# Reshaping a nanobody against archaeal ribonuclease P protein component 2

The starting design is a nanobody that finds no reliable position on its target, ribonuclease P protein component 2 from Archaea. All structures and outcomes here come from computer modelling, with no experiment to confirm them.

Target: MKTILPTLKERNRYLVYEVKENGKCTLNEIRQEMKRAMLQFLGEFEYAKANVLILDDFKKNRGIIKVGHKHVDKVKVALMFIKKFIVETKGVSGTLKKARIKFIGG

Starting nanobody: QVQLVESGGALVQPGGSLRLSCAASGFISSDYVVRWYRQAPGKEREWVAGMSAGYGITSYEDSVKGRFTISRDDARNTVYLQMNSLKPEDTAVYYCNVSSTKTYWGQGTQVTVSS

In silico complex, binder last:
Amino acid sequence: MKTILPTLKERNRYLVYEVKENGKCTLNEIRQEMKRAMLQFLGEFEYAKANVLILDDFKKNRGIIKVGHKHVDKVKVALMFIKKFIVETKGVSGTLKKARIKFIGG
Amino acid sequence: QVQLVESGGALVQPGGSLRLSCAASGFISSDYVVRWYRQAPGKEREWVAGMSAGYGITSYEDSVKGRFTISRDDARNTVYLQMNSLKPEDTAVYYCNVSSTKTYWGQGTQVTVSS
Repeated sequence: MKTILPTLKERNRYLVYEVKENGKCTLNEIRQEMKRAMLQFLGEFEYAKANVLILDDFKKNRGIIKVGHKHVDKVKVALMFIKKFIVETKGVSGTLKKARIKFIGG
Repeated sequence: QVQLVESGGALVQPGGSLRLSCAASGFISSDYVVRWYRQAPGKEREWVAGMSAGYGITSYEDSVKGRFTISRDDARNTVYLQMNSLKPEDTAVYYCNVSSTKTYWGQGTQVTVSS
């Protein structure tokens, strides 16, 4: 049976990112800088609504950001203006399983 | 495979204008970010301007706001940096950077602003 509920729920997206040109930042500093950039661009109220979560998944300079579907594009924009390193957006998936496949296989 | 070729760098007098071009060969997805960087002698490379191709959003370093304009021509697969009211401190090698799923750099083009 096909459920009709997806249109009634907040949808999440899973953004696979890769960090490039990082000279000095530790993993914690990378995560702090990404959070700072997203918060600054979206503002406190929209950032809270976006339900952004930088997932613990991190391997070979790739990670995953969970974000509400209405806010994915603004998150991409925020990350591209980070100056300390470059963030490549490797893909956006509708499920964590698909994102992890892209994260590993990509 | 994408290659980026910058052009348009020259020697100009203060107050002059230049338009830098960054021509891409090969396929780039429609959802890319272009950035211009510059590097003066003895200094670290610094970000100058950025543009999201898919969303048309631009941003500029404060020292170039109002003087520099980033734009694109999708038919020619080319991005531009229009530089007006040039100052000696704008002297640098200017680099084009394009990223999406991969990151590509151009070779750089020299801009010299001197009387």

Numbering runs sequentially along each chain, without an antibody scheme. Each variant mutates the incumbent, the best design so far.

## Variant 1

With D31S + T103P, does the binder become less sticky toward the target?

Prediction: Yes, less sticky. CDR1 loses a negative charge, and proline removes a hydroxyl and a backbone hydrogen-bond donor from CDR3. Neither design docks reliably, so contacts cannot explain the decline.

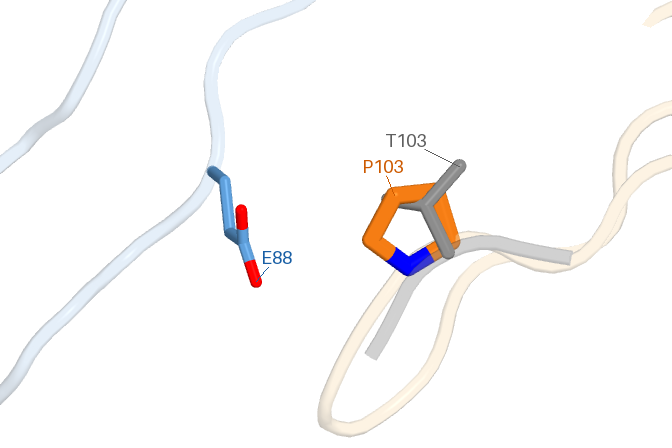
T103P near target Glu88, with the old side chain overlaid in gray, the new in orange and the target in blue. These views use one predicted model apiece and draw its polar contacts as dashes; some don't hold up in repeat predictions, and the text doesn't count them.

## Variant 2

Does T101S + K102T give better affinity than the incumbent has?

Prediction: No, about equal affinity. CDR3 sheds a methyl group and a positive charge, yet the binder's placement remains uncertain. The starting design stays.

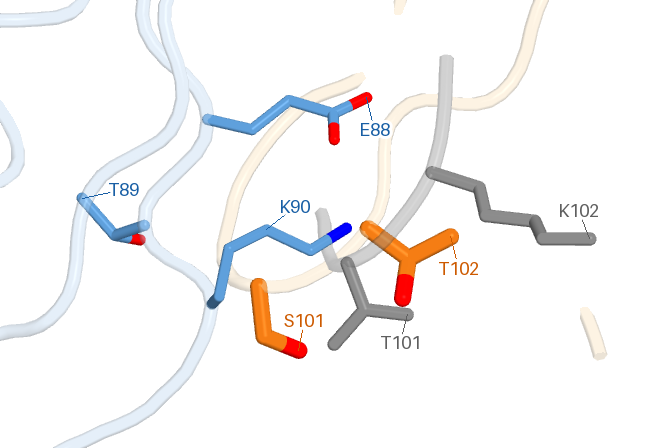
T101S + K102T beside target Glu88, Thr89 and Lys90.

## Variant 3

How should V33A + R35K rank against the incumbent in binding?

Prediction: Below it. In CDR1, alanine offers less hydrophobic surface than valine, and lysine keeps arginine's charge with fewer hydrogen-bonding options. Either could matter, but no dependable pose shows which.

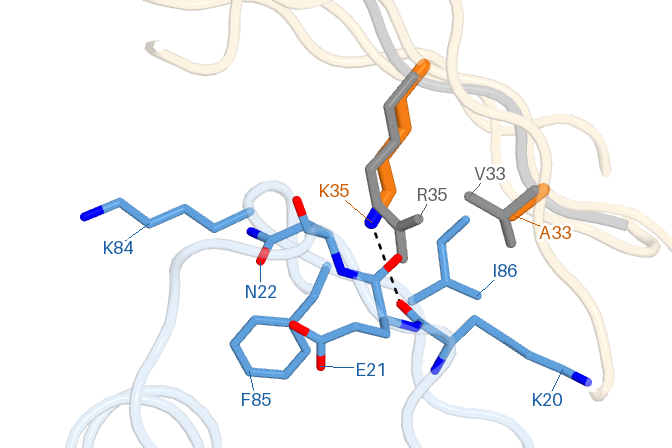
V33A + R35K with target Glu21, Phe85 and Ile86.

## Variant 4

Does D31Y + G50K weaken the binder's hold?

Prediction: Yes, it weakens. An aromatic ring replaces an acid in CDR1, and a long, charged chain replaces glycine in CDR2. The added bulk may be hard to accommodate, though the docking is too uncertain to tell.

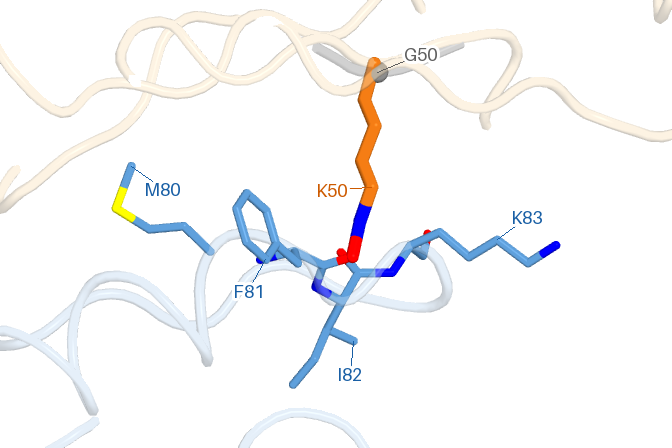
G50K near target Met80, Phe81 and Lys83.

## Variant 5

Does R35F + Y55N improve on the incumbent's affinity?

Prediction: No, affinity is poorer. CDR1 trades a charge for a hydrophobic ring, while CDR2 trades a ring for a small amide. No trustworthy interface emerges to explain it.

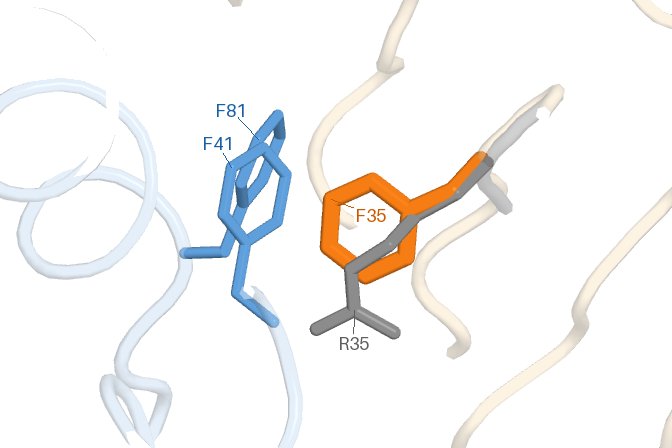
R35F near target Phe41 and Phe81.

## Variant 6

Where does G50N + Y55R rank in binding?

Prediction: Below the incumbent. CDR2 gains an amide and a positive charge at the cost of glycine's flexibility and tyrosine's ring. The binder still has no settled position.

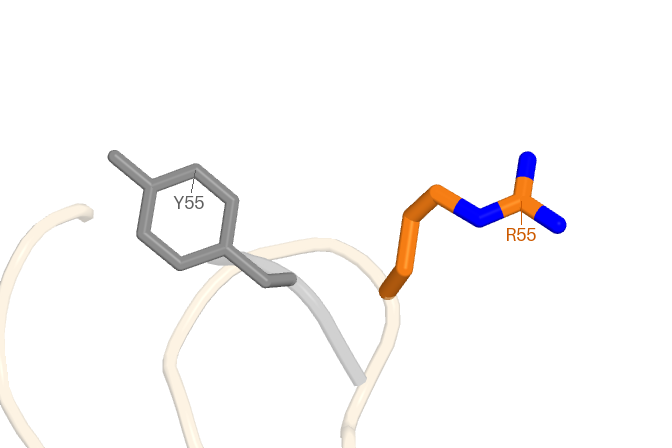
Y55R, with no target residue close enough to draw.

## Variant 7

Is the binder less sticky with V33A + T101S?

Prediction: Yes, less sticky. Both mutations trim side chains, in CDR1 and CDR3, and the pose stays unresolved. Both variants containing V33A fare worse, hinting that the binder's Val33 is useful, although neither tests it alone.

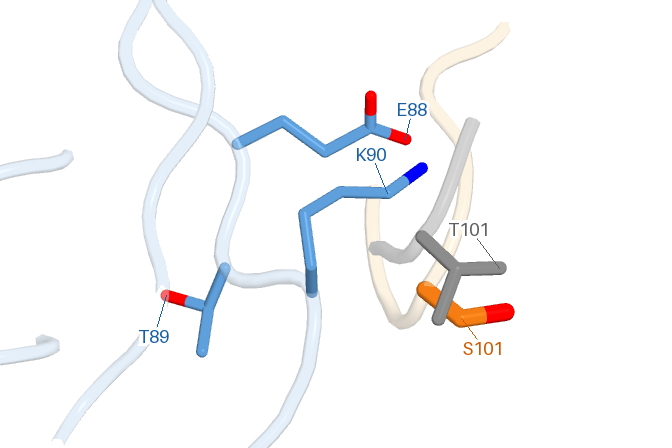
T101S beside target Glu88, Thr89 and Lys90.

## Variant 8

Does R35Q + Y55E bring better affinity?

Prediction: No, poorer affinity. CDR1 loses a positive charge and CDR2 swaps its ring for an acid, again without a reliable pose. The target is rich in lysine, but a more negative binder is evidently not enough.

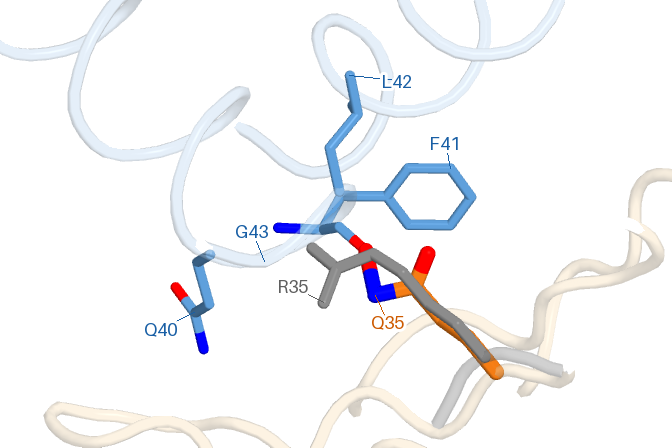
R35Q near target Gln40, Phe41 and Leu42.

## Variant 9

How does S100N + T103F compare with the incumbent in binding?

Prediction: It ranks lower. Two small hydroxyl side chains in CDR3 give way to an amide and a bulky ring. Uncertain docking leaves the cause open.

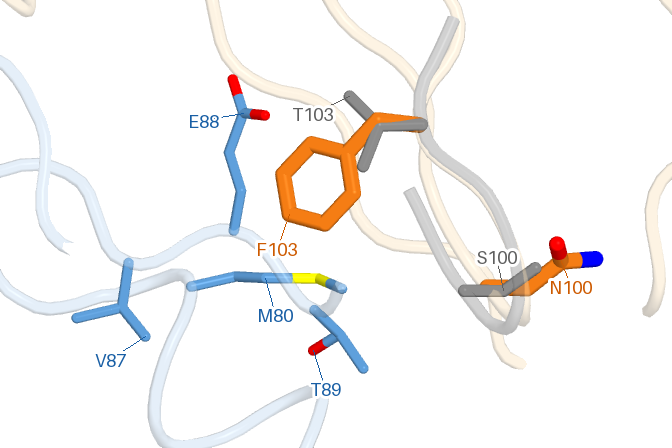
S100N + T103F near target Met80, Val87, Glu88 and Thr89.

## Variant 10

Does I28L + I57L make the binder less sticky?

Prediction: No, it becomes stickier, and a credible pose appears. Leu57 in CDR2 rests against the target's Phe41, while Leu28 in CDR1 makes no lasting contact. Leucine branches farther from the backbone than isoleucine and may fit that ring better, though either mutation could be responsible. This is the new incumbent.

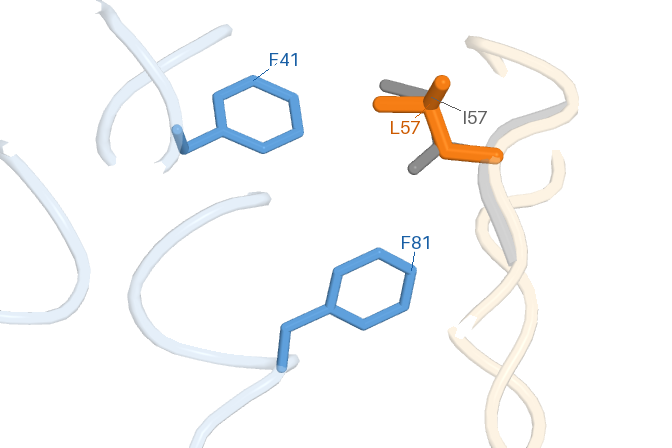
I57L beside target Phe41 and Phe81.

## Variant 11

Does S52L + N97D raise affinity above the incumbent's?

Prediction: No, affinity is far poorer, and the pose dissolves. In the incumbent, Ser52 in CDR2 lies against target Phe81, and Asn97 in CDR3 grazes target Ile86. Leucine may crowd the ring, or aspartate may put an unwelcome charge beside a hydrophobic side chain.

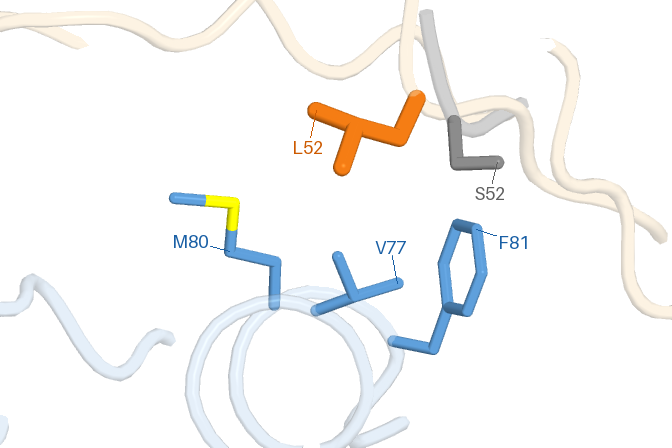
S52L with target Val77, Met80 and Phe81.

## Variant 12

How should G50F + S100R rank in binding?

Prediction: Far below the incumbent, with no reliable pose. Before mutation, Gly50 in CDR2 brushes target Phe81, and Ser100 in CDR3 hydrogen-bonds to target Thr89, backbone to backbone. Every enlargement tried at either position accompanies a decline, suggesting limited room.

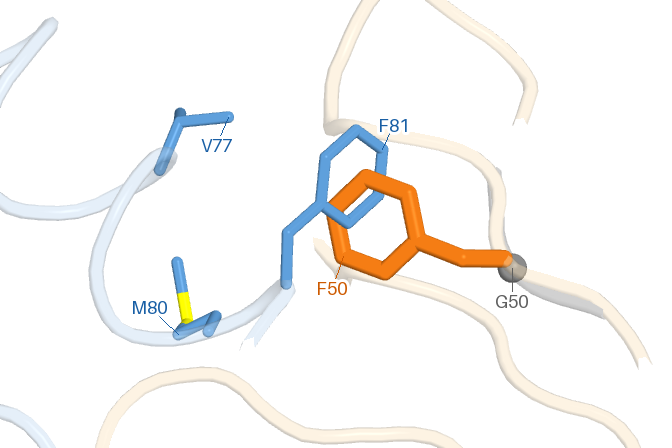
G50F overlaid on the earlier pose, near target Val77, Met80 and Phe81.

## Variant 13

With R35G + T101L, does the binder lose stickiness?

Prediction: Yes, a great deal, and its placement becomes uncertain. The incumbent's Arg35 in CDR1 hydrogen-bonds to the backbone of target Met80 and leans on Ile86, which glycine cannot reproduce. Leucine might also disturb the bond from the backbone of Thr101, in CDR3, to target Lys90.

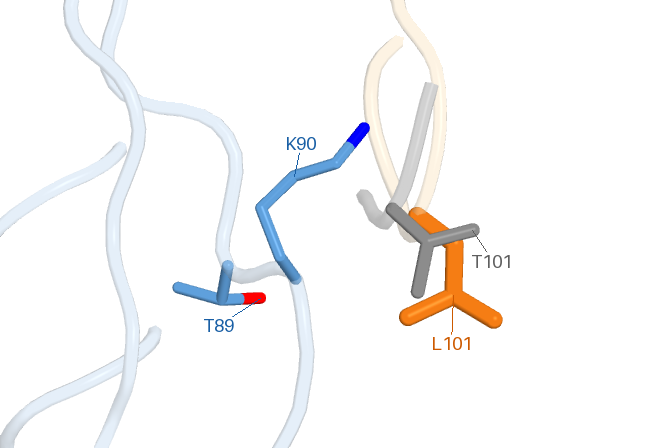
T101L overlaid on the earlier pose, near target Thr89 and Lys90.

## Variant 14

Does V34M + K102T give better affinity than the incumbent has?

Prediction: Yes, far better, and both mutations carry forward. Position 34 in CDR1 has no persistent target contact before or after, and position 102 in CDR3 still only skims target Glu88.

The gains lie elsewhere. The binder's Tyr37 meets target Ile86, its Tyr60 backbone hydrogen-bonds to Lys83, and its Ser99 bonds to the Val87 backbone. The effect therefore seems indirect, perhaps through how the loops sit, and neither mutation can be credited alone.

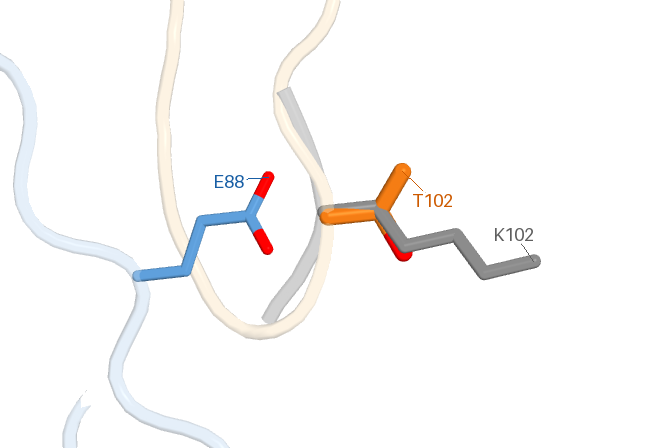
K102T beside target Glu88.

## Variant 15

Where does T58I + T101S stand in binding?

Prediction: Level with the incumbent, which stays. Isoleucine at 58 in CDR2 touches target Phe81 as lightly as threonine does. Ser101 keeps the bond to target Lys90, as suits a contact made through the binder's backbone. Framework Trp47 gains contact with Phe81, without clear benefit.

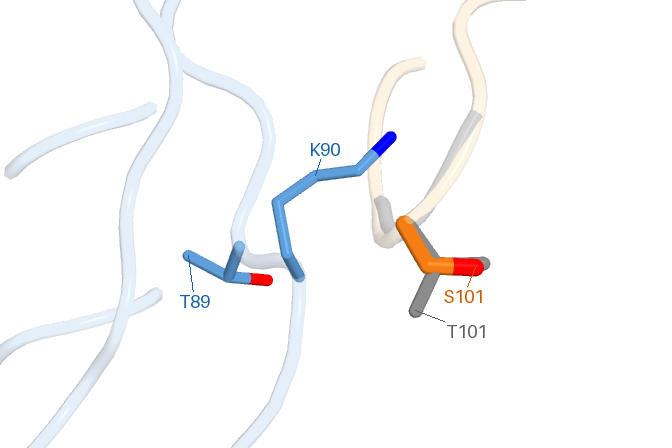
T101S beside target Thr89 and Lys90.

## Variant 16

Does Y32N + T101S leave the binder less sticky?

Prediction: No, stickier, making this the incumbent. Tyr32 in CDR1 only grazes target Met80, and Asn32 has no regular contact. Ser101 preserves the backbone bond to target Lys90. The binder's Val33 now settles against target Val77, while Ser99 loses its bond to Val87. Removing the ring may let CDR1 sit closer, though Y32N is never tested alone.

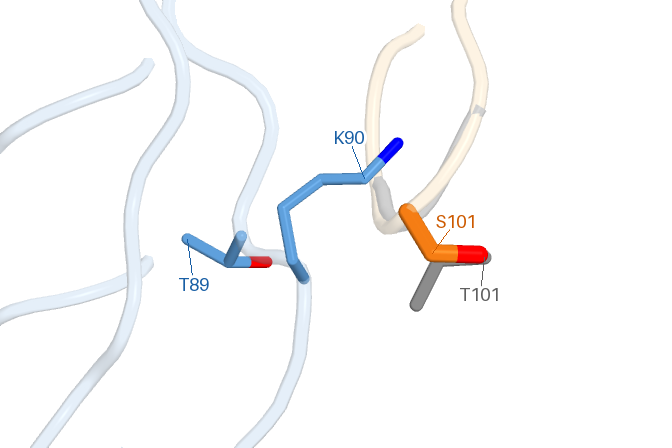
T101S with target Thr89 and Lys90.

## Variant 17

Does L57M + S99L improve affinity?

Prediction: No, affinity is far poorer. Met57 in CDR2 contacts target Phe41 and Phe81, as Leu57 does. In CDR3, Ser99 lightly touches target Met80, Ile86 and Val87, whereas Leu99 presses against Met80, Ile86 and Glu88.

Meanwhile, the binder's Asp31 and Val33 lose target Val77, and Tyr37 loses Ile86. The larger leucine may wedge the surfaces apart, though methionine could contribute. More contact at one position can come with less elsewhere.

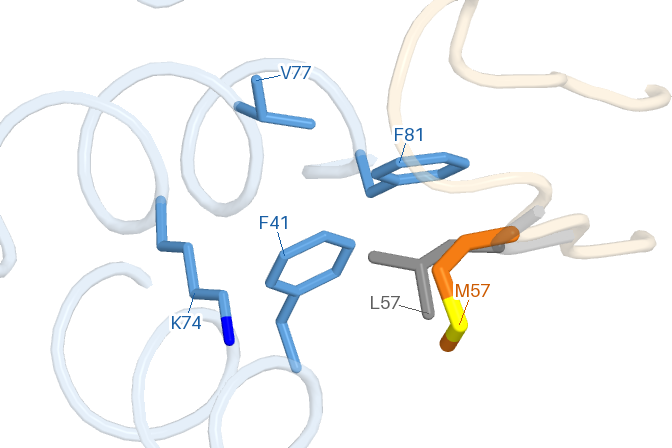
L57M with target Phe41, Lys74, Val77 and Phe81.

## What does this target want from a binder?

The best design is variant 16, carrying I28L + Y32N + V34M + I57L + T101S + K102T. It has a confidently modelled interface and is predicted to bind far better than the start.

Final nanobody: QVQLVESGGALVQPGGSLRLSCAASGFLSSDNVMRWYRQAPGKEREWVAGMSAGYGLTSYEDSVKGRFTISRDDARNTVYLQMNSLKPEDTAVYYCNVSSSTTYWGQGTQVTVSS

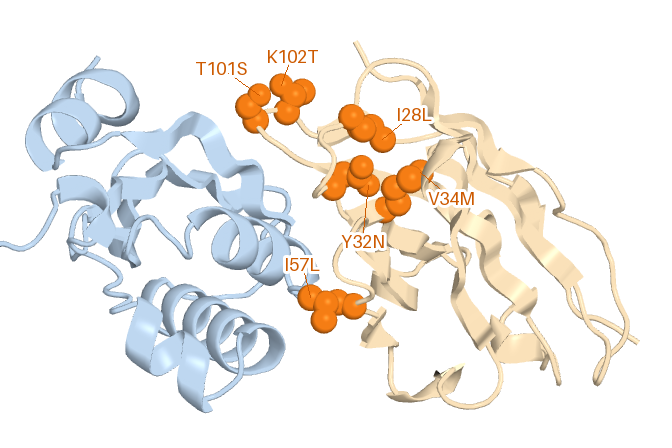
The final complex, with the target pale blue, the binder pale orange and the mutated side chains as orange spheres.

The predictions favor covering the target's helical patch of Phe41, Val77, Met80 and Phe81. The binder's hydrophobic Leu57 meets both phenylalanines, Val33 spans Val77, Met80 and Phe81, and aromatic Tyr55 lies on Lys74 and Val77. Small serines at 52 and 59 fit against Phe81, while Arg35 donates a hydrogen bond to the Met80 backbone.

Along the target's strand, they favor small polar residues in CDR3. The backbones of the binder's Ser100 and Ser101 bond to Thr89 and Lys90 respectively, and Thr103 bonds to Glu88 and packs against Ile86.

The framework contributes too. Its Tyr37 and Trp105 cover target Ile86, Trp47 and the Tyr60 backbone engage Lys83, and Arg45 forms a salt bridge with Glu21, which also hydrogen-bonds to Trp105. One possible liability remains: the binder's Asp31 rests on Val77 but lies near the like-charged target Asp73.

The predictions disfavor added bulk at binder positions 50, 52, 99 and 100, shrinking Val33, and replacing Arg35, Tyr55 or Thr103. Because every mutation is tested in a pair, these are tendencies rather than isolated effects.